How can a small protein cover exposed hydrophobic side chains when charged groups lie right beside them? Burying a nonpolar surface is usually favorable, but taking water away from a charge is costly unless a partner replaces it. This site on a bacterial Xcc1710-like domain-containing protein poses that problem to a 78-residue minibinder. Every structure and binding outcome described here is computed, not measured.

Target sequence: MKFSVVDQSNGYTIQGYTDNSVTVNGTVFSKSLVVMAERVIPDWRPDSFQALQETDFAAFVDLRPDLVVLGTGQQQRFPDPQLYRALIEAGIGIEVMTTPAACRTYNILTSEGRRVISALLFS

Starting binder sequence: MTEKEKAENAVKRKELMKIYKKEFEKFVAKGGITLLEAPLEKQKLHEKVQKEFTDPEDLEIMNDFINSKFVPLNLALR

The predicted pose of the binder on its target:
């Protein structure tokens, strides 16, 4: 189990991860999830990279984040840009990386006070 | 990998980091819309990393470098 502890003082942070799980404020999650400072959504609809749909990204628009970080599991994979068009049209940036990198990036950016949504896949 | 191979890969990583940084700086200097283009341009660099390295540690180091250097412009403007 790998731990990445950056800041525990404000909201949800990702305390650790394995190849197929993350630990958020003491709870282990092994299914696709969304983590942000104010909440965790433990059953994010797409259970795999191949299951991603436009509506999965569009749902983040009303949350008004500065940035969405998509964790694509253990491999660096890139979604069809049409899937996140709603984010771009709303002026919301997206970063795409492996899930371990997304966990580290989320913690860093959140500790800097940025409004970040991390959307994490494991397969 | 041998210690010699690890040292050679470390040198290669440093040289490619310089090259990829310059490539991204040229992209940013062109101006234009970067919200759509920035993730696509970063993915091109990730694909180059996949072609240059097979060792998981080398891949992680290079991909982390790409991710840390290439923040979307709307985030940088705030």
């Amino acid at each position: 189990m790998k731990f990445s502890v950056v800041d525990q003082s404000n909201g949800y942070t990702i305390q650790g991860y394995t190849d197929n799980s993350v630990t958020v404020n003491g709870t282990v999650f092994s299914k696709s999830l969304v983590v942000m400072a104010e909440r965790v959504i433990p059953d994010w609809r797409p259970d795999s990279f191949q299951a991603l749909q436009e509506t999965d990204f569009a749902a983040f628009v009303d949350l008004r984040p500065d940035l969405v970080v998509l964790g694509t599991g253990q491999q660096q994979r890139f979604p069809d840009p049409q899937l996140y068009r709603a984010l771009i049209e709303a002026g919301i940036g997206i970063e795409v990386m492996t899930t371990p990198a997304a966990c580290r990036t989320y913690n860093i950016l959140t500790s800097e006070g940025r409004r970040v949504i991390s959307a994490l896949l494991f397969s | 990998m041998t210690e010699k191979e690890k040292a050679e890969n470390a040198v290669k990583r440093k040289e490619l980091m310089k090259i990829y940084k310059k490539e991204f700086e040229k992209f940013v200097a062109k101006g234009g819309i970067t919200l759509l283009e920035a993730p696509l341009e970063k993915q091109k660099l990730h694909e180059k990393v996949q072609k240059e390295f097979t060792d998981p540690e080398d891949l992680e180091i290079m991909n982390d470098f790409i991710n840390s250097k290439f923040v979307p412009l709307n985030l940088a403007l705030r």

Each design mutates the current lead, meaning the best binder so far, and is compared with it. The starting binder is the first lead.

## Design 1: Position 78

Should we expect Arg78 to Glu to leave binding intact, or change it?

Result: It is predicted to change it, much for the worse. Binder Arg78, the last residue of the chain, forms a salt bridge with target Asp66, whereas the variant cannot be placed reliably on the target. Glutamate probably replaces an attraction with repulsion between two acids.

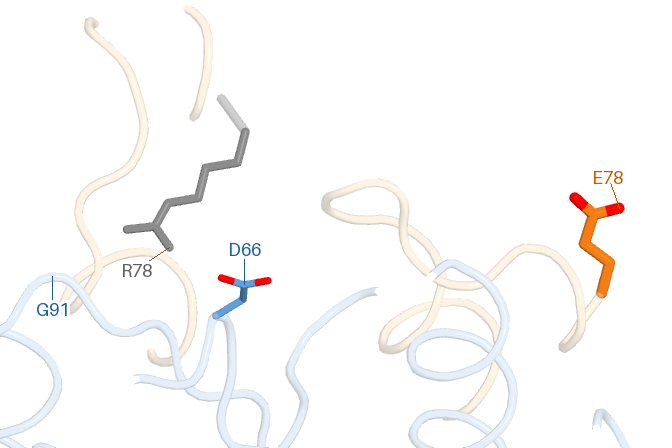
Arg78 to Glu, overlaid on the lead's pose, with the old side chain gray, the new one orange, and target Asp66 and Gly91 blue. Throughout, dashed lines are the polar contacts of just the one model drawn; the description keeps to bonds found in a majority of the models.

## Design 2: Position 43

Is Gln43 to Glu expected to increase affinity for the target?

Result: No; a decrease is expected. In the binder's second helix, Gln43 hydrogen-bonds to target Gln76 and rests against target Phe78. The variant's binding geometry is uncertain. Since glutamate has nearly the same shape, the neutral amide seems to matter beside this aromatic ring.

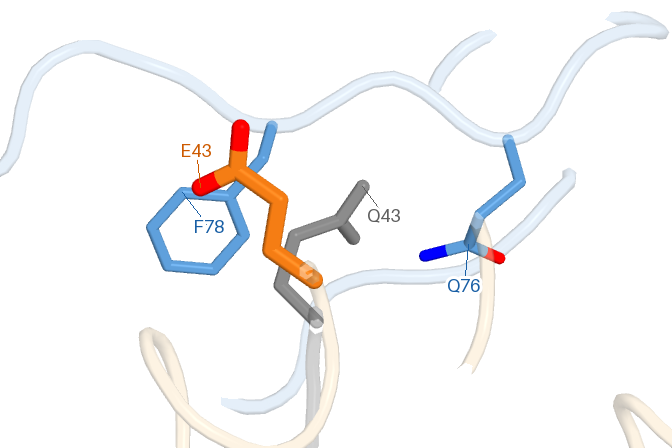
Gln43 to Glu, overlaid on the lead's pose, near target Gln76 and Phe78.

## Design 3: Positions 46 and 71

Suppose His46 to Gln and Val71 to Glu were present. Would this become a poorer binder?

Result: Yes, a much poorer one in the prediction. Binder His46 lies against target Gln76, and binder Val71, in the third helix, grazes target Glu95. No dependable complex emerges for the variant. A new acid near Glu95 could be repelled, but the two mutations cannot be judged separately.

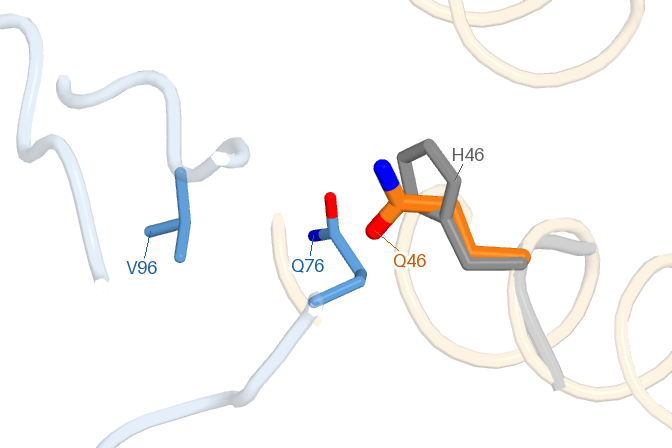
His46 to Gln, overlaid on the lead's pose, near target Gln76 and Val96.

## Design 4: Positions 75 and 78

Is the variant with Leu75 to Trp and Arg78 to Tyr predicted to bind more strongly?

Result: No, it is predicted to bind more weakly. Binder Leu75, in the third helix, sits against target Leu67 and Arg114, while binder Arg78 pairs with target Asp66. The new contacts are uncertain. Tryptophan may be too bulky, and tyrosine lacks the charge for the salt bridge; either could contribute.

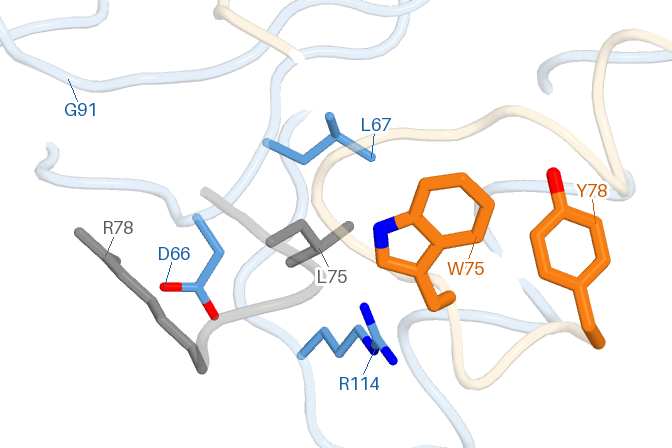
Leu75 to Trp and Arg78 to Tyr, overlaid on the lead's pose, near target Asp66, Leu67, Gly91 and Arg114.

## Design 5: Position 35

Should we expect Leu35 to Ile to preserve binding, or change it?

Result: The predicted change is for the worse. From a binder loop, Leu35 contacts target Ile88 and Gly91, but with isoleucine the binder finds no convincing placement. The two side chains are hydrophobic isomers that branch at different carbons, which suggests that this spot is sensitive to shape.

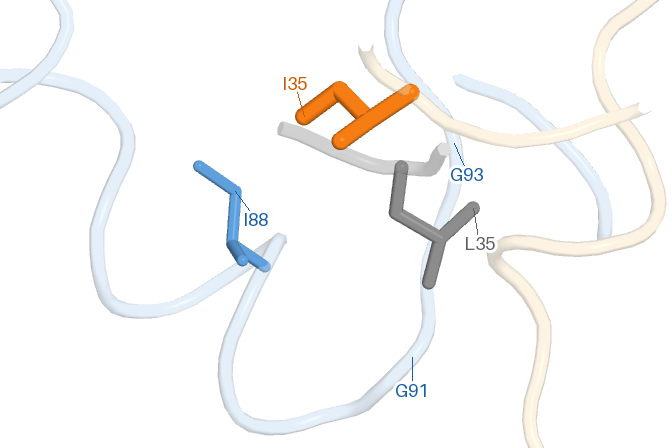
Leu35 to Ile beside target Ile88, Gly91 and Gly93.

## Design 6: Positions 67 and 75

Are Asn67 to Leu and Leu75 to Ile expected to increase affinity?

Result: Yes, a large increase is expected, and this design becomes the current lead. Binder position 67, in the third helix, touches target Met97 before and after. Binder Ile75 keeps the contact with target Leu67 but drops the one with target Arg114.

Elsewhere, binder Leu35 gains target Ile92, and binder Lys42 adds packing against target Glu95 and a hydrogen bond to the backbone of target Val96. Binder Pro39 and Leu40 lose target Phe78. Leucine may suit the nonpolar methionine in this setting, or the whole interface may settle differently; neither mutation can be credited alone.

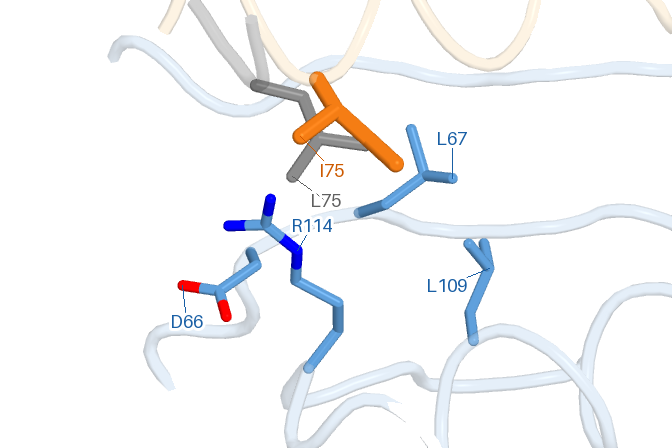
Leu75 to Ile beside target Asp66, Leu67, Leu109 and Arg114.

## Design 7: Position 36

Suppose Leu36 to Lys were present. Would this become a poorer binder?

Result: No, it is modelled as a better one, so Lys36 joins Leu67 and Ile75 in the current lead. Binder Leu36, in a loop, only brushes target Pro81, Tyr84 and Ile88, and lysine brushes just Ile88. Binder Leu40 gains contact with target Pro81, and binder Glu47 with target Phe78. A water-loving side chain plausibly suits such a peripheral position, though its own contacts explain little.

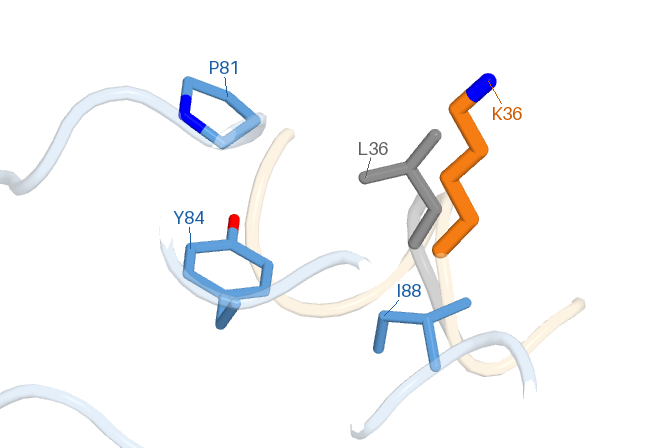
Leu36 to Lys beside target Pro81, Tyr84 and Ile88.

## Design 8: Positions 36 and 39

Is the variant with Lys36 to His and Pro39 to Leu predicted to bind more strongly?

Result: No, predicted binding is far weaker. Binder His36 now meets target Tyr84, which position 39 touches as either proline or leucine. However, binder Leu35, Leu40 and Val71 lose target Ile92, Pro81 and Thr105, respectively. Crowding around Tyr84, or losing proline's rigidity in the second helix, might shift the binder.

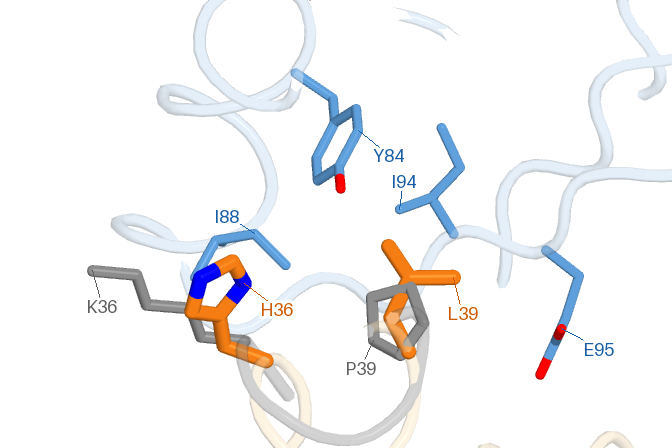
Pro39 to Leu and Lys36 to His beside target Tyr84, Ile88, Ile94 and Glu95.

## Design 9: Positions 71 and 78

Should we expect Val71 to His and Arg78 to His to leave binding intact, or change it?

Result: They are predicted to worsen it greatly. In the current lead, binder Val71 nestles against target Glu95, Thr105 and Leu109. Binder Arg78 bridges to target Asp66 despite the nearby positive charge of target Arg114. The variant's position is unresolved. Histidine, larger than valine and mostly neutral, may fit poorly at 71, fail to pair at 78, or both.

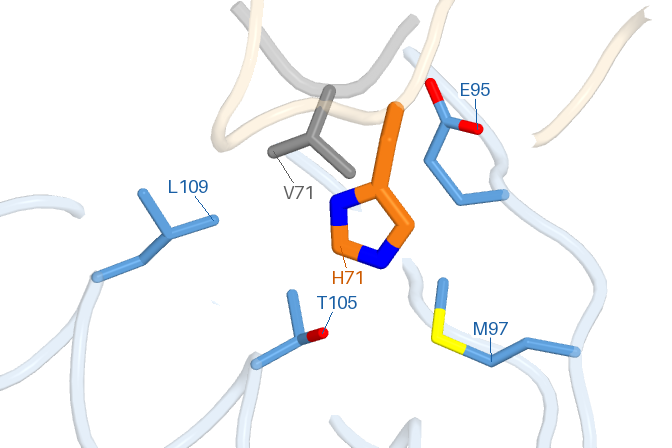
Val71 to His beside target Glu95, Met97, Thr105 and Leu109.

## Design 10: Positions 35 and 47

Are Leu35 to Trp and Glu47 to Ile expected to increase affinity?

Result: No; a steep decrease is expected. Binder Leu35 lies along target Gly91, Ile92 and Gly93, and binder Glu47 touches target Phe78. No trustworthy contacts can be assigned afterward. Tryptophan may be too large so close to the target backbone, although the mutation at 47 could also be responsible.

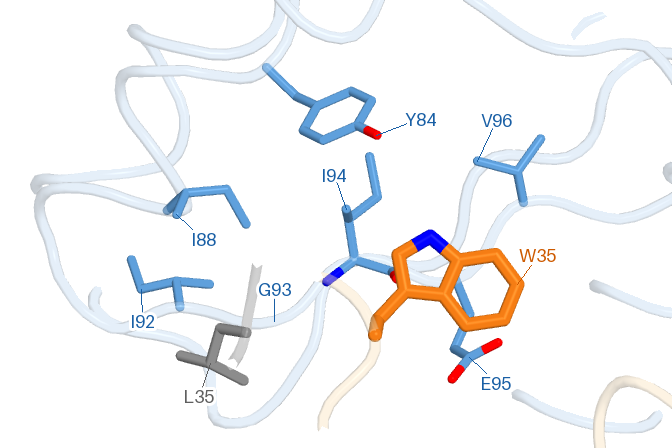
Leu35 to Trp, overlaid on the lead's pose, near target residues including Tyr84, Ile88, Ile92 and Gly93.

## Design 11: Position 43

Suppose Gln43 to Met were present. Would this become a poorer binder?

Result: Yes, a far poorer one is predicted. Both side chains contact target Phe78. Yet binder Pro39 loses target Tyr84, binder Glu47 loses Phe78, and binder Gln50 loses its hydrogen bond to the backbone of target Gln76. Glutamine's amide may help seat the second helix in a way that hydrophobic contact alone does not.

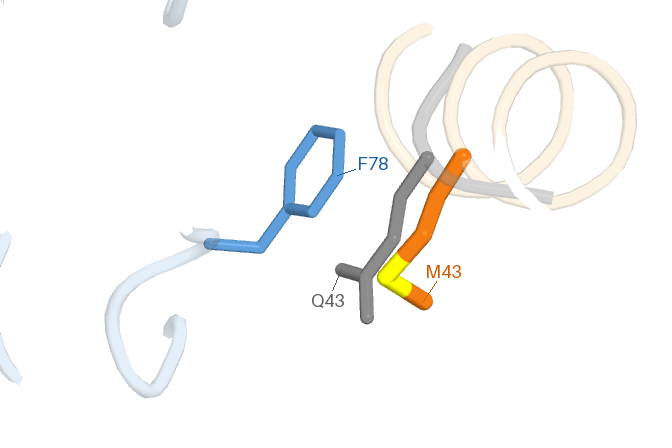
Gln43 to Met beside target Phe78.

## Design 12: Positions 43 and 78

Is the variant with Gln43 to His and Arg78 to Phe predicted to bind more strongly?

Result: No, computed binding is much weaker. Binder Gln43 normally meets target Phe78, and binder Arg78 pairs with target Asp66; how the variant would sit is unclear. Losing the amide, the positive charge or both could account for the decline.

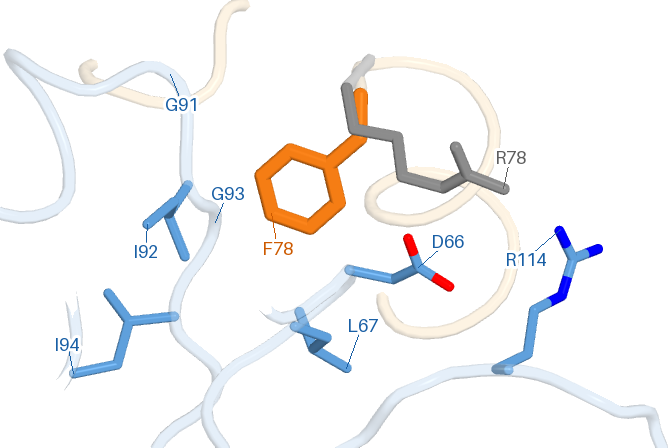
Arg78 to Phe, overlaid on the lead's pose, near target residues including Asp66, Leu67 and Arg114.

## Design 13: Positions 67 and 75

Should we expect Leu67 to Asn and Ile75 to Leu in the binder to leave binding intact, or change it?

Result: They are predicted to change it for the better, and this design, retaining Lys36, becomes the current lead. Binder Asn67 still touches target Met97. Ile75 contacts target Leu67 and Arg114 in the preceding lead, and Leu75 adds target Asp66 and Leu109, while binder Val71 loses target Thr105.

Leucine's broader contact may help, but it is not tested alone. These mutations undo Design 6, so the preferred pair seems to depend on binder position 36, for reasons the contacts do not reveal.

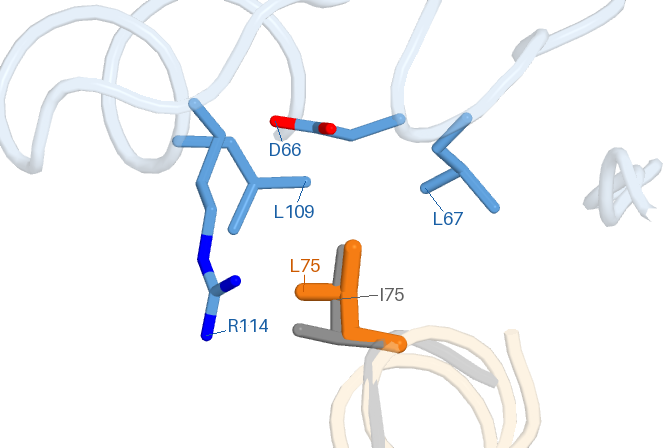
Ile75 to Leu beside target Asp66, Leu67, Leu109 and Arg114.

## Design 14: Position 42

Is Lys42 to Tyr expected to increase affinity?

Result: No; a large decrease is expected. Binder Lys42, in the second helix, packs against target Glu95, forms a salt bridge with it, and hydrogen-bonds to the backbone of target Val96. Tyrosine keeps the packing and hydrogen bond and adds packing with target Phe78 and Val96, but gives up the salt bridge. Binder Leu35 trades target Ile88 for Gly93, binder Lys36 picks up Ile88, and binder Glu47 loses Phe78. The charge pair appears to be worth more than the added aromatic surface.

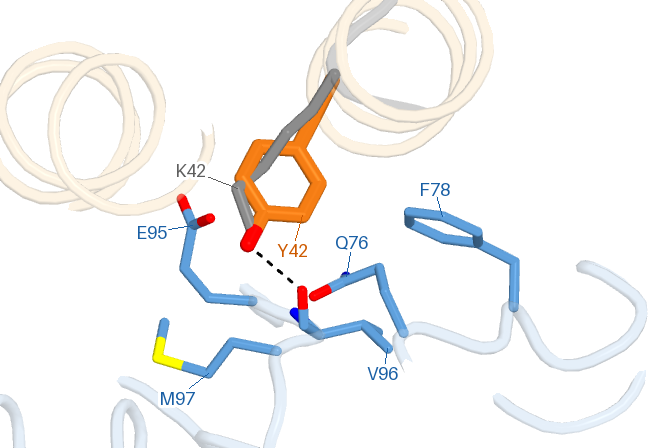
Lys42 to Tyr beside target Gln76, Phe78, Glu95, Val96 and Met97.

## Design 15: Position 64

Suppose Asp64 to Glu were present. Would this become a poorer binder?

Result: No, it is predicted to be about as good as before, and the current lead keeps Asp64. From the binder's third helix, either acid forms a salt bridge with target Arg104, so this pairing seems to tolerate an extra methylene group.

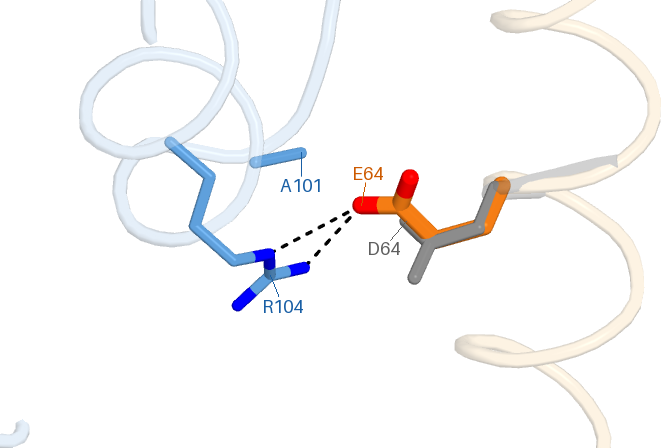
Asp64 to Glu beside target Ala101 and Arg104.

## Design 16: Positions 35 and 78

Is the variant with Leu35 to Met and Arg78 to His predicted to bind more strongly?

Result: No, it is predicted to bind far more weakly. Binder Leu35 fits against target Ile88, Gly91 and Ile92, and binder Arg78 pairs with target Asp66. The variant has no well-defined binding mode. The altered shape at 35 and the lost charge at 78 are both plausible causes.

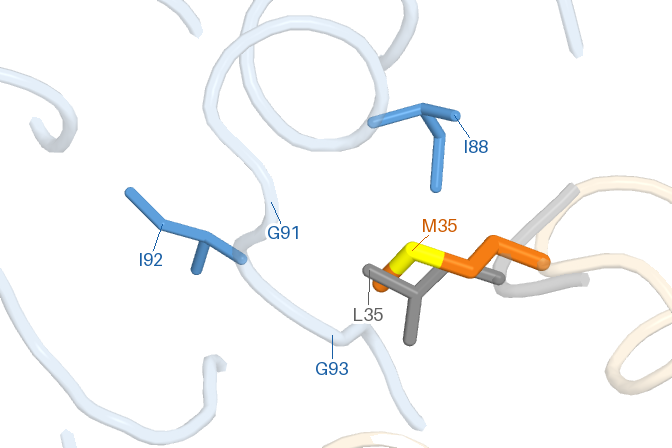
Leu35 to Met beside target Ile88, Gly91, Ile92 and Gly93.

## What the predictions favor

The best binder overall is Design 13: MTEKEKAENAVKRKELMKIYKKEFEKFVAKGGITLKEAPLEKQKLHEKVQKEFTDPEDLEIMNDFINSKFVPLNLALR

It differs from the start only by Leu36 to Lys, yet is predicted to bind far better.

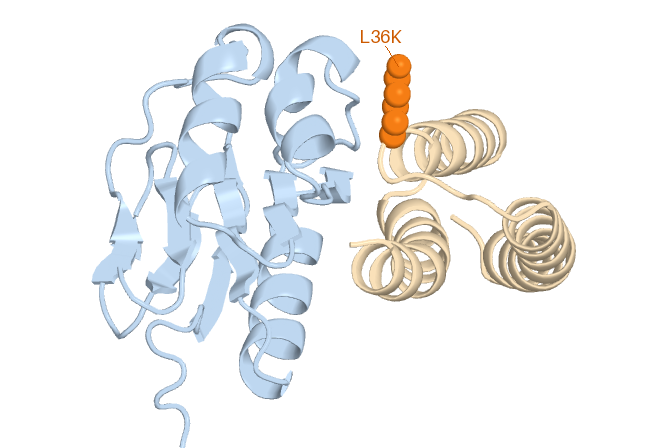
The final complex, with the target pale blue, the binder pale orange, and the Leu36 to Lys side chain as orange spheres.

The predictions favor a binder that answers the target's charges: Lys42 for target Glu95, Arg78 for target Asp66, and Glu60 with either acid at 64 for target Arg104. They also favor moderately sized nonpolar side chains, with binder Leu35 against target Ile88, Gly91 and Ile92, Pro39 against target Tyr84, and Val71 and Leu75 around target Leu109.

Around target Gln76 and Phe78, the favored binder surface is polar, made of Gln43, His46, Glu47 and Gln50. Binder Asn67 covers target Met97, and binder Asn74, untested by mutation, hydrogen-bonds to target Glu95 and the backbone of target Ile94. At peripheral binder position 36, lysine is preferred to leucine.

The predictions argue against reversing the charge at binder position 78, exchanging Lys42 for an aromatic ring, replacing the amide at 43, or reshaping Leu35. Rings at 71, 75 and 78 also look unfavorable, although that evidence comes only from paired mutations.